Scientist: The target is maltose O-acetyltransferase from Agaricomycotina, possibly just one domain of it: MAPPPFPPGPGQSADQFNNMVAGRAYNGDAYLQALLHRTAALLAEANATISTPDRQKAFAKFIDFRKGDRKGSYIMSPFMCEYGFNISIGDDCFIGPNNTWLDVAPIHIGHRTMIAANTQIYTPSHPILPEERNGLRGPEWAKPITIGDDCWIGGGVIICPGVTIGNGVTVGAGSVVTKDVEDRVVVAGNPARVIKKLPPVGESIDGNYKPVGGDYPKPHLNGVKAEGENGEARSEPTSPLVRPVQL

The starting nanobody is: QVQLQESGGGLVQAGGSLRLSCAASGRTFSIYAVGWFRQAPGKEREFVAAITGDGGRTKYVDSVKGRFTISRDNSKNTVYLEMNSLKPEDTAVYYCGAVIAFGSAIMEEDLYDYWGQGTQVTVSS

Backbone model:
Amino acid sequence: MAPPPFPPGPGQSADQFNNMVAGRAYNGDAYLQALLHRTAALLAEANATISTPDRQKAFAKFIDFRKGDRKGSYIMSPFMCEYGFNISIGDDCFIGPNNTWLDVAPIHIGHRTMIAANTQIYTPSHPILPEERNGLRGPEWAKPITIGDDCWIGGGVIICPGVTIGNGVTVGAGSVVTKDVEDRVVVAGNPARVIKKLPPVGESIDGNYKPVGGDYPKPHLNGVKAEGENGEARSEPTSPLVRPVQL
Amino acid sequence: QVQLQESGGGLVQAGGSLRLSCAASGRTFSIYAVGWFRQAPGKEREFVAAITGDGGRTKYVDSVKGRFTISRDNSKNTVYLEMNSLKPEDTAVYYCGAVIAFGSAIMEEDLYDYWGQGTQVTVSS
């Protein structure tokens, strides 16, 4: 999915890069460091950009934002990642500040997913045995992470290597997700466990609290776009703000 | 600094083919994504195709997918656009641009830093 943004320079080799993208064990080398440094420069520019529209343009220089029928996605600064080229984010997403995504392997985010502040997405691993890990001389490898559509990832969440989170999932703040999560559940804890299953679309759920009053547009169905019923979804609203989950 | 020059435009009948070239001068061309954009009379410039510096990622507008192929030869500092099965609606001035980017910005005209002068492509029916 993510070929490199530029070829190896003189005296550099793509061998370790090829191992890395194949999910094989690899070691750092000059070419991987050059890739990291290029992204670090673009990332510093994006994080220093105050205007929300301009900041999202800056992130788009190294992150793939997939288009849809909404007004695009937003990353609040600061944001940290390693390569950027392994990150793919759908439409109508919001990523809160202080997110760190270690994208040694692909990180895929669906549409309309909200990720709150201070969430960490970790694709890389090292050997558990210390004699194999061998400090800076030992290997690293990575497994991809997928988060589906219409998810709400709470603040301070950690997502471990190789995890697939389905659609319509809520992850409680402070959780550590170590295993795949099926569609339409609420998980919480360390390690995260299912604490609630959502009913099919259109059915009620006990204990679903909503604020009273306010001048809100009619809600959309989670995971299903209502055609033409929400013409204001095409307007140019101000950027959304992250609302931390208190679970 | 990067200077870009397009070539290979011309008049062709519908169904025909053309190969456009975007030749660059300047150092470190391999780190630039190169995009082709086109502008028909009275219309805004629109994205056609782009390729990253390594030539690994390519993007195309839907209307040209399967008909156009973008490629690059970094040893010659040149990016090519092979245009097959040409249609009258492909008639436009074609511009190449360059930007240091490898995310979705490679499809966004207003984020490109350098541009060539353009080459005319005319497809007769």

Colleague: All structures and changes in binding here are computed predictions, unconfirmed by measurement.

Scientist: Numbering sequentially along each chain, the first round mutates the binder's CDR3 with Ser104Asp/Ala105Leu. Does it gain or lose predicted affinity?

Colleague: It loses affinity, and no reliable pose emerges. Originally, Ser104 hydrogen-bonds to the target backbone at Ala60, Ile63 and Phe65, while Ala105 nestles against the target's Ala60 and Lys61. Such a close fit may not accept added charge or bulk.

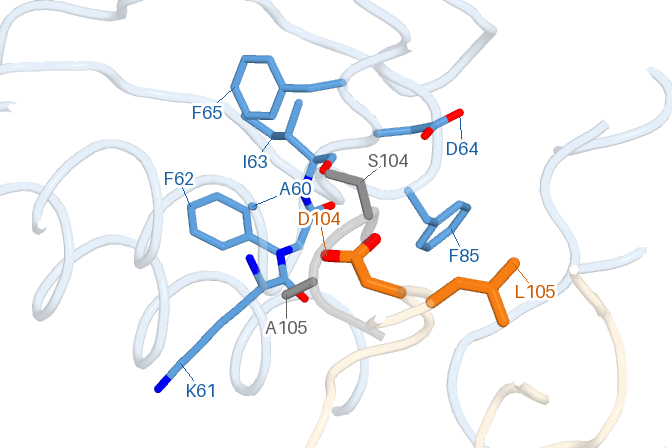
Ser104Asp/Ala105Leu overlaid on the earlier pose near target Ala60 through Phe65, with old side chains gray, new ones orange and target residues blue. In every panel, a dashed line is a polar contact in that particular model; some don't hold up in repeat predictions, and the text doesn't count them.

Scientist: Tell me how Asp54Leu/Ser104Arg fares in the model.

Colleague: It loses affinity, with no dependable pose. Asp54 in CDR2 lies along the target's Pro4 to Pro7, and Ser104 against its Asp64 and Phe65. Both replacements are bulkier, and either could be responsible.

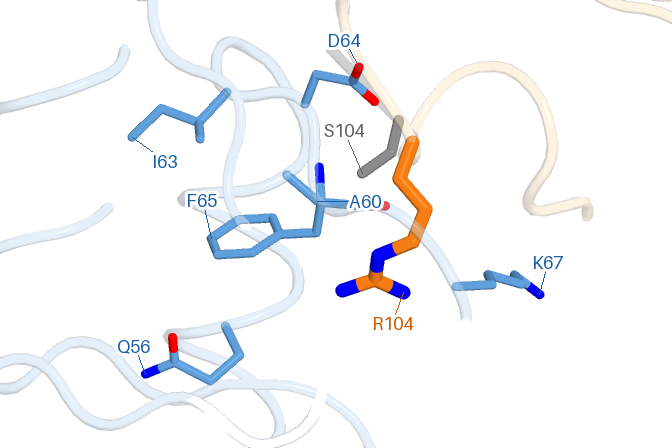
Ser104Arg overlaid on the earlier pose near target Ile63, Asp64 and Phe65.

Scientist: Does Arg57Leu, in CDR2, strengthen the predicted hold?

Colleague: No, binding gets weaker and the pose becomes uncertain. Arg57 only rests against the target's Pro3, which leucine might also do, so the contacts don't explain this.

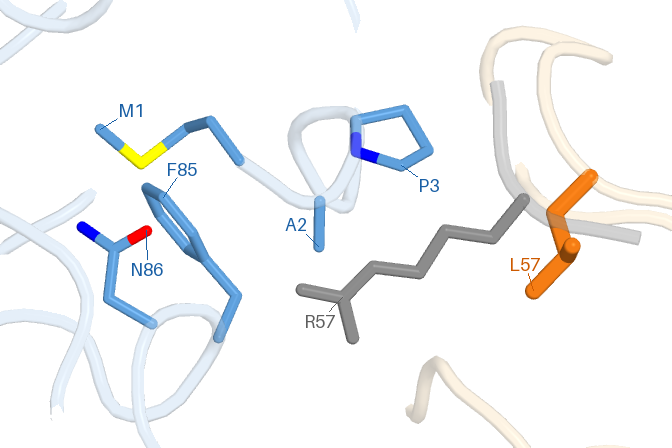
Arg57Leu near target Ala2, Pro3 and Phe85.

Scientist: True or false: Ile31Tyr/Asp54Ser is predicted to weaken binding.

Colleague: False, it comes out much stronger and becomes the incumbent. In CDR1, Ile31 touched the target's Arg38, whereas Tyr31 meets its Phe6, pairing aromatic rings. Ser54 keeps the backbone bond to target Pro5, gives up contact with Pro7 and adds a hydrogen bond to Pro4's backbone. A small hydroxyl plausibly suits this proline-rich stretch, though either mutation could drive the gain.

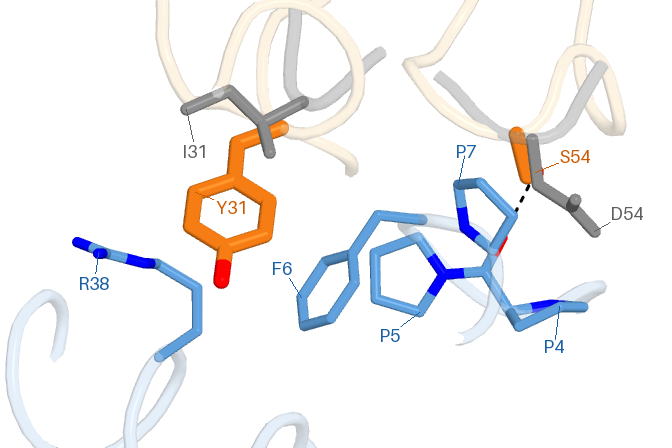
Ile31Tyr/Asp54Ser near target Pro4, Pro5, Phe6 and Arg38.

Scientist: Is Ser54Phe harmful or helpful?

Colleague: Very harmful, the model suggests. The ring touches the target's Pro4, Phe6 and Pro7, but serine's hydrogen bonds disappear. The binder also loses Gly53's backbone bond to target Pro5, Ile100's contact with Arg38 and a salt bridge Arg57 had formed with Asp64. The bulk probably unseats the loop.

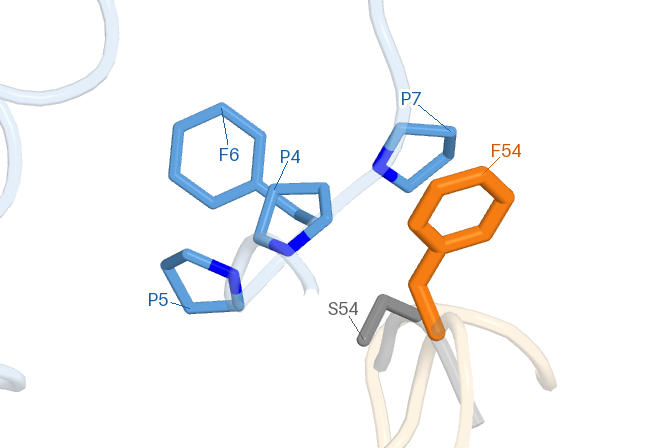
Ser54Phe beside target Pro4 through Pro7.

Scientist: Explain how Phe102Asn/Leu111Trp, in CDR3, compares with the incumbent.

Colleague: Predicted affinity falls sharply, leaving no trustworthy pose. Phe102 fills a hydrophobic pocket formed by the target's Pro5, Leu42, Phe62 and Phe85, which small, polar asparagine would probably underfill. Tryptophan might also crowd the target's Lys57 and Lys61, where Leu111 rests.

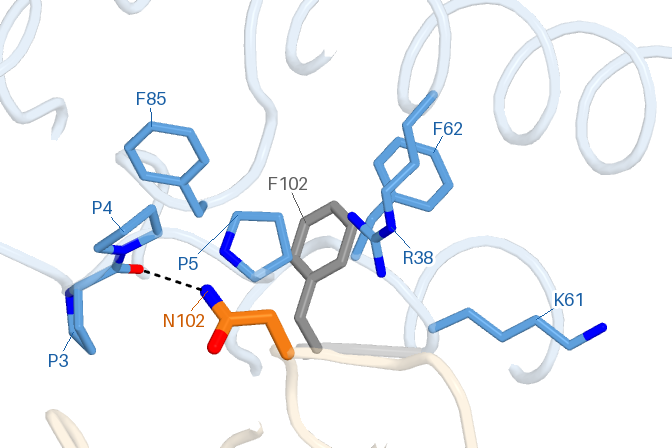
Phe102Asn near target Pro5, Phe62 and Phe85.

Scientist: Tell me whether Thr52Trp/Phe102Tyr/Ser104Met gains or loses affinity.

Colleague: It is predicted to lose a great deal, and cannot be placed reliably. Thr52 in CDR2 only grazes the target's Pro5, Phe102 fills the pocket, and Ser104 follows the target backbone. All three grow, and methionine lacks serine's hydroxyl, but no single mutation can be blamed.

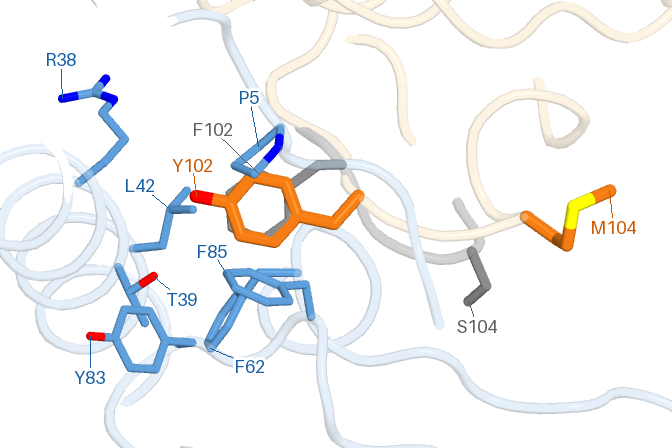
Phe102Tyr/Ser104Met with target Thr39, Leu42, Phe62 and Phe85.

Scientist: Does Tyr31Ile/Arg57Ser/Val99Thr strengthen binding?

Colleague: No, modelled binding gets much weaker, without a credible pose. The mutations remove the ring that meets target Phe6 and the charge that pairs with target Asp64. Those seem likelier causes than the change at Val99 in CDR3, which hardly reaches the target's Lys61.

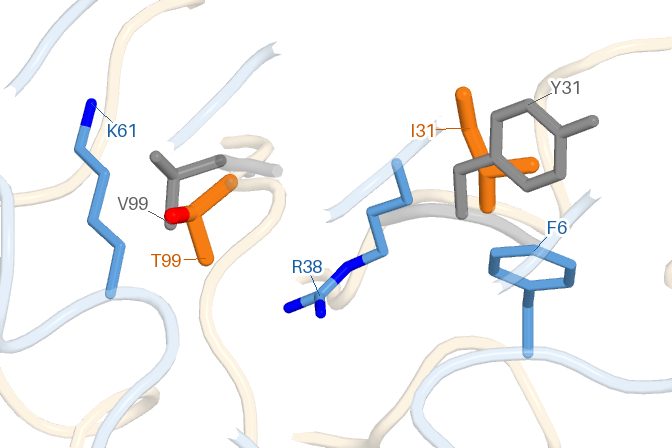
Tyr31Ile/Val99Thr near target Phe6, Arg38 and Lys61.

Scientist: True or false: Ser54Phe/Glu108Trp makes a weaker binder.

Colleague: True, far weaker by prediction, with no settled pose. Ser54Phe was already damaging alone. Glu108 in CDR3 merely brushes the target's Gly68 and Arg70 in this incumbent, so tryptophan's share is unclear.

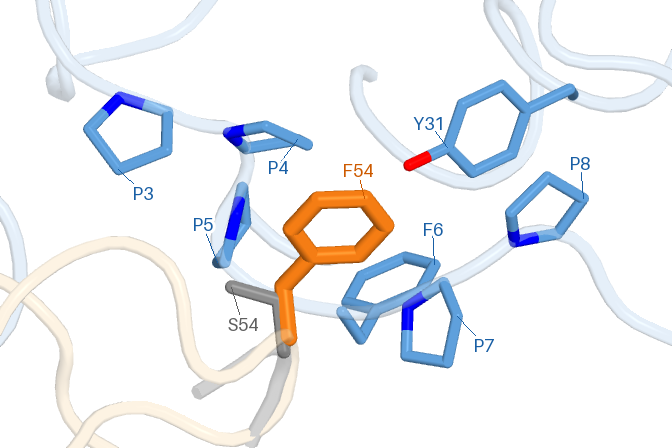
Ser54Phe near target Pro4, Pro5 and Phe6.

Scientist: Is Ile100Glu, in CDR3, harmful or helpful?

Colleague: Helpful, according to the prediction, and it becomes the incumbent. Isoleucine simply leaned on the target's Arg38. Glutamate keeps that contact and adds a salt bridge and a backbone hydrogen bond, so complementary charge is the likely benefit. Elsewhere, the binder's Glu108 regains the starting design's salt bridge with target Lys67, while Arg57 loses its bridge to target Asp64.

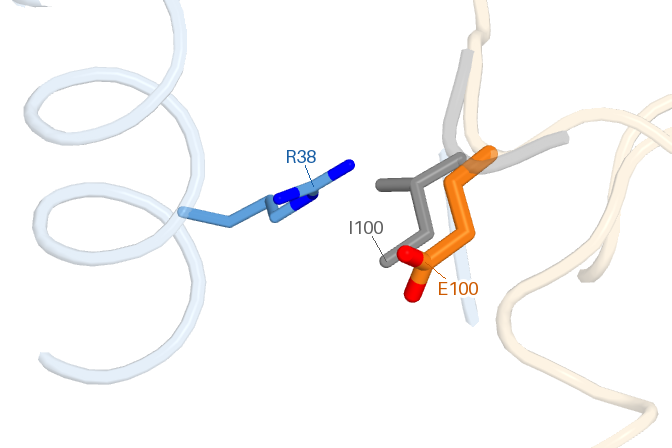
Ile100Glu beside target Arg38.

Scientist: Explain whether Phe102Lys/Glu108Asp gains or loses affinity.

Colleague: It suffers a large predicted loss, and the pose is unresolved. Lysine would put a charge in the hydrophobic pocket, which is usually costly. Aspartate keeps Glu108's charge but may be too short to reach the target's Lys67.

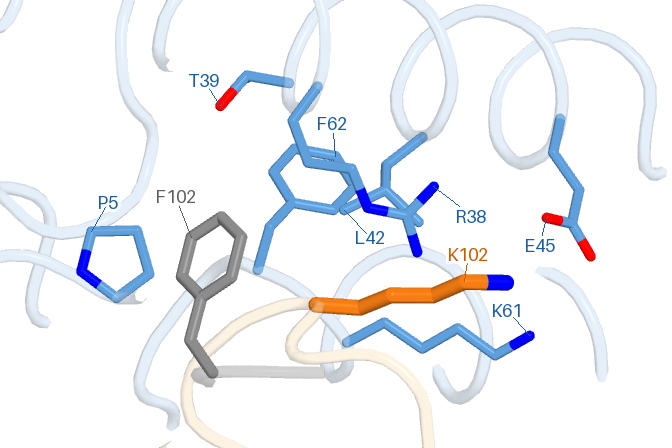
Phe102Lys overlaid on the earlier pose near target Pro5, Leu42 and Phe62.

Scientist: Tell me what Tyr31Phe/Glu100Phe/Glu108Pro does.

Colleague: Computed affinity drops steeply, with no convincing pose. Position 31 keeps a ring for the target's Phe6, but the acids that pair with its Arg38 and Lys67 are gone. Proline could also distort CDR3.

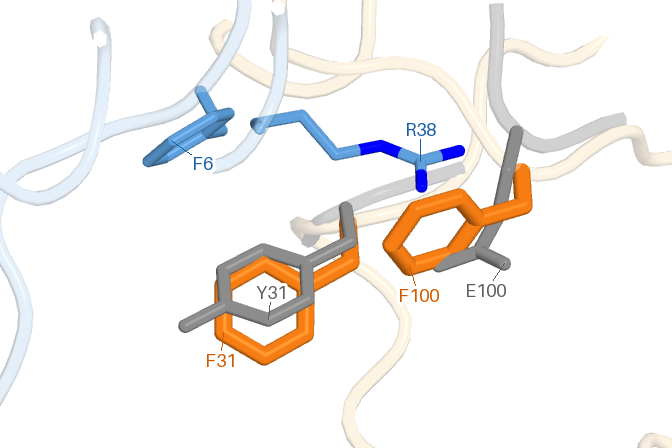
Tyr31Phe/Glu100Phe overlaid on the earlier pose near target Phe6 and Arg38.

Scientist: Does Phe102Tyr/Ala105Gly/Leu111Ile strengthen the hold?

Colleague: Yes, it strengthens predicted binding and becomes the incumbent. Tyr102 keeps phenylalanine's pocket contacts, also touches target Arg38 and hydrogen-bonds to target Thr39, including its backbone. Gly105 gives up alanine's packing but retains the backbone bond to target Ala60. Ile111 rests on target Lys61 rather than Lys57, which the binder's Asp110 now lies against.

Tyrosine's hydroxyl is an appealing explanation, though it isn't isolated. Its earlier poor showing may therefore reflect the accompanying Thr52Trp and Ser104Met.

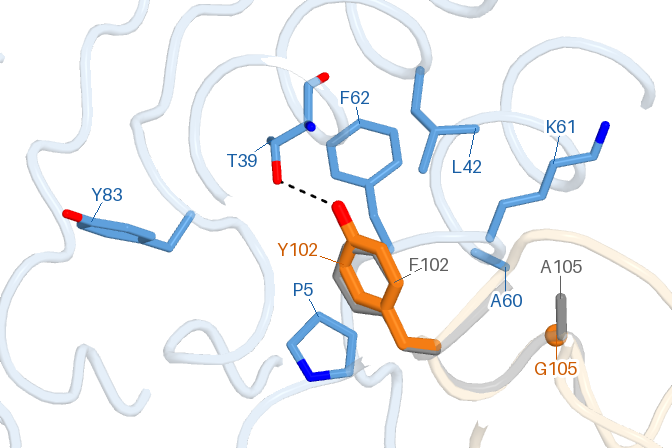
Phe102Tyr/Ala105Gly near target Thr39, Leu42, Ala60 and Phe62.

Scientist: True or false: Gly53Tyr/Glu108Arg weakens binding.

Colleague: True, the predicted loss is large and the placement unreliable. Gly53 in CDR2 bonds backbone to backbone with the target's Pro5, perhaps leaving no room for a ring. Arginine at 108 would turn attraction to the target's Lys67 into repulsion.

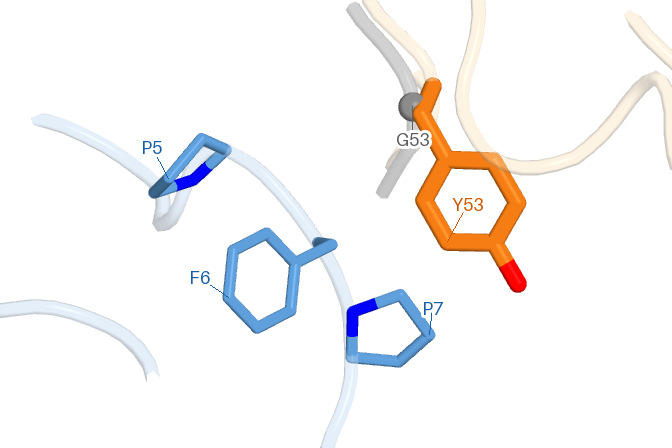
Gly53Tyr near target Pro5, Phe6 and Pro7.

Scientist: Is Ser104Lys/Gly105Val/Asp110Ile harmful or helpful?

Colleague: Very harmful in the model, which finds no secure pose. Lysine and valine may crowd the spot where CDR3 hugs the target backbone from Ala60 to Phe65. Isoleucine also cannot form Asp110's salt bridge with target Lys57.

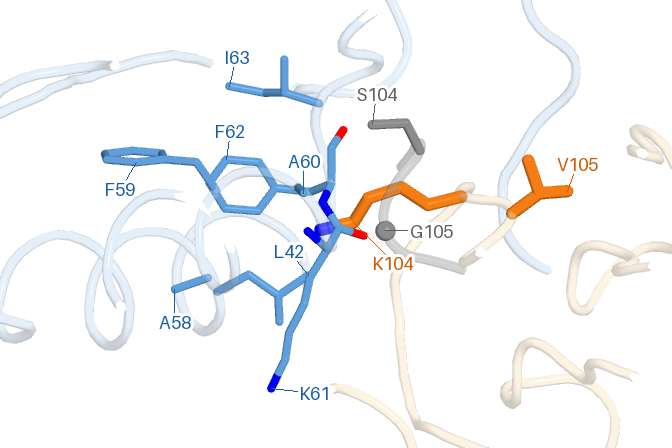
Ser104Lys/Gly105Val overlaid on the earlier pose near target Ala60, Lys61 and Ile63.

Scientist: Explain how Gly53Leu/Tyr102Arg/Gly103Tyr compares with the incumbent.

Colleague: It loses much of its predicted affinity, and the pose shifts. Arg102 leaves the pocket and lies on target Lys61. Tyr103 reaches the target's Phe62 and Phe85 and bonds to Pro3's backbone, but loses glycine's backbone bond to Lys61. Leu53 trades its bond with target Pro5 for contact with Pro3, and Ser54 lets go of target Pro4. New contacts, including some with target Arg66 and Lys67, apparently cannot compensate.

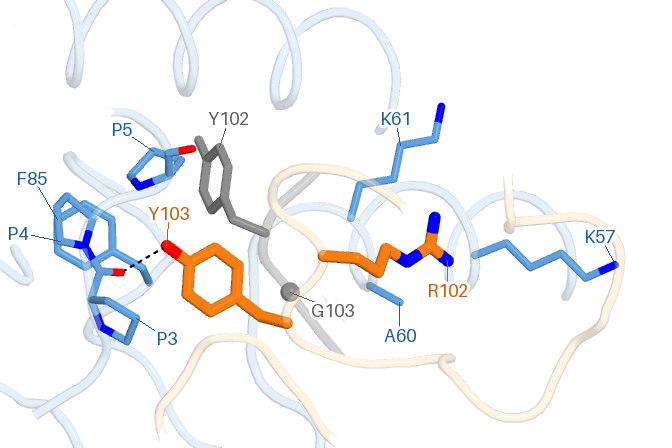
Tyr102Arg/Gly103Tyr near target Pro3, Lys61 and Phe85.

Scientist: Tell me whether Ser30Thr/Ser54Asn gains or loses affinity.

Colleague: It loses predicted affinity. Thr30 in CDR1 touches the target's Pro7 as serine did. Asn54 keeps the hydrogen bonds to target Pro4 and Pro5 and packs more widely, reaching Pro7. These contacts don't account for the decline.

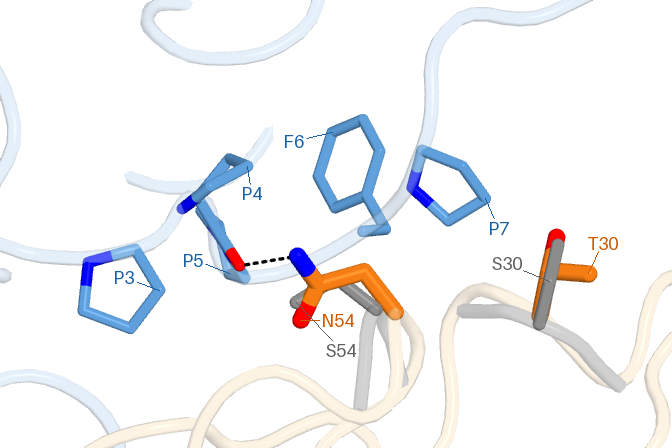
Ser30Thr/Ser54Asn beside target Pro3 through Pro7.

Scientist: Which design is best overall?

Colleague: The one carrying Ile31Tyr/Asp54Ser/Ile100Glu/Phe102Tyr/Ala105Gly/Leu111Ile, predicted to bind far better than the start, with a confidently modelled interface: QVQLQESGGGLVQAGGSLRLSCAASGRTFSYYAVGWFRQAPGKEREFVAAITGSGGRTKYVDSVKGRFTISRDNSKNTVYLEMNSLKPEDTAVYYCGAVEAYGSGIMEEDIYDYWGQGTQVTVSS

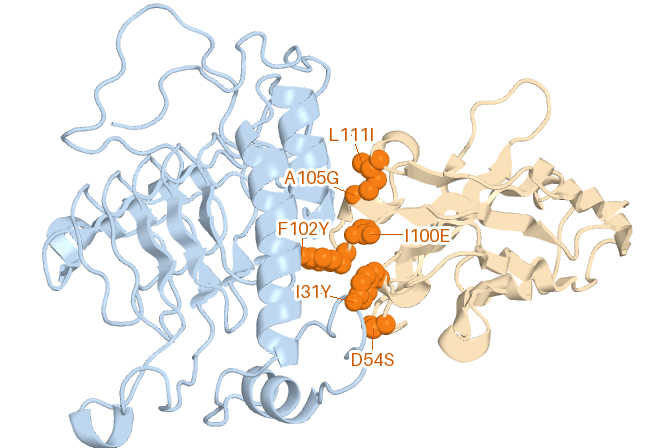
The final complex, with the target pale blue, the binder pale orange and side chains that differ from the start as orange spheres.

Scientist: So what does this target want from a binder?

Colleague: The predictions favor an aromatic ring at binder position 102, in the pocket of target Pro5, Leu42, Phe62 and Phe85, with tyrosine also reaching Thr39. They favor small residues right after it, Gly103, Ser104 and Gly105, which hydrogen-bond along the target backbone from Ala60 to Phe65. At the target's proline-rich start, they favor the binder's Gly53 and Ser54, with Tyr31 against target Phe6.

Around these, they favor complementary charges: the binder's Glu100, Glu108 and Asp110 facing the target's Arg38, Lys67 and Lys57, and the binder's Arg57 facing target Asp64, a bridge that returns in the final model.

They disfavor bulk at 53, 54 and 103 to 105, charged or small polar residues at 102, and removing or reversing those charges. Only Ser54Phe, Arg57Leu and Ile100Glu appear as single mutations, so the other preferences are inferred from combinations.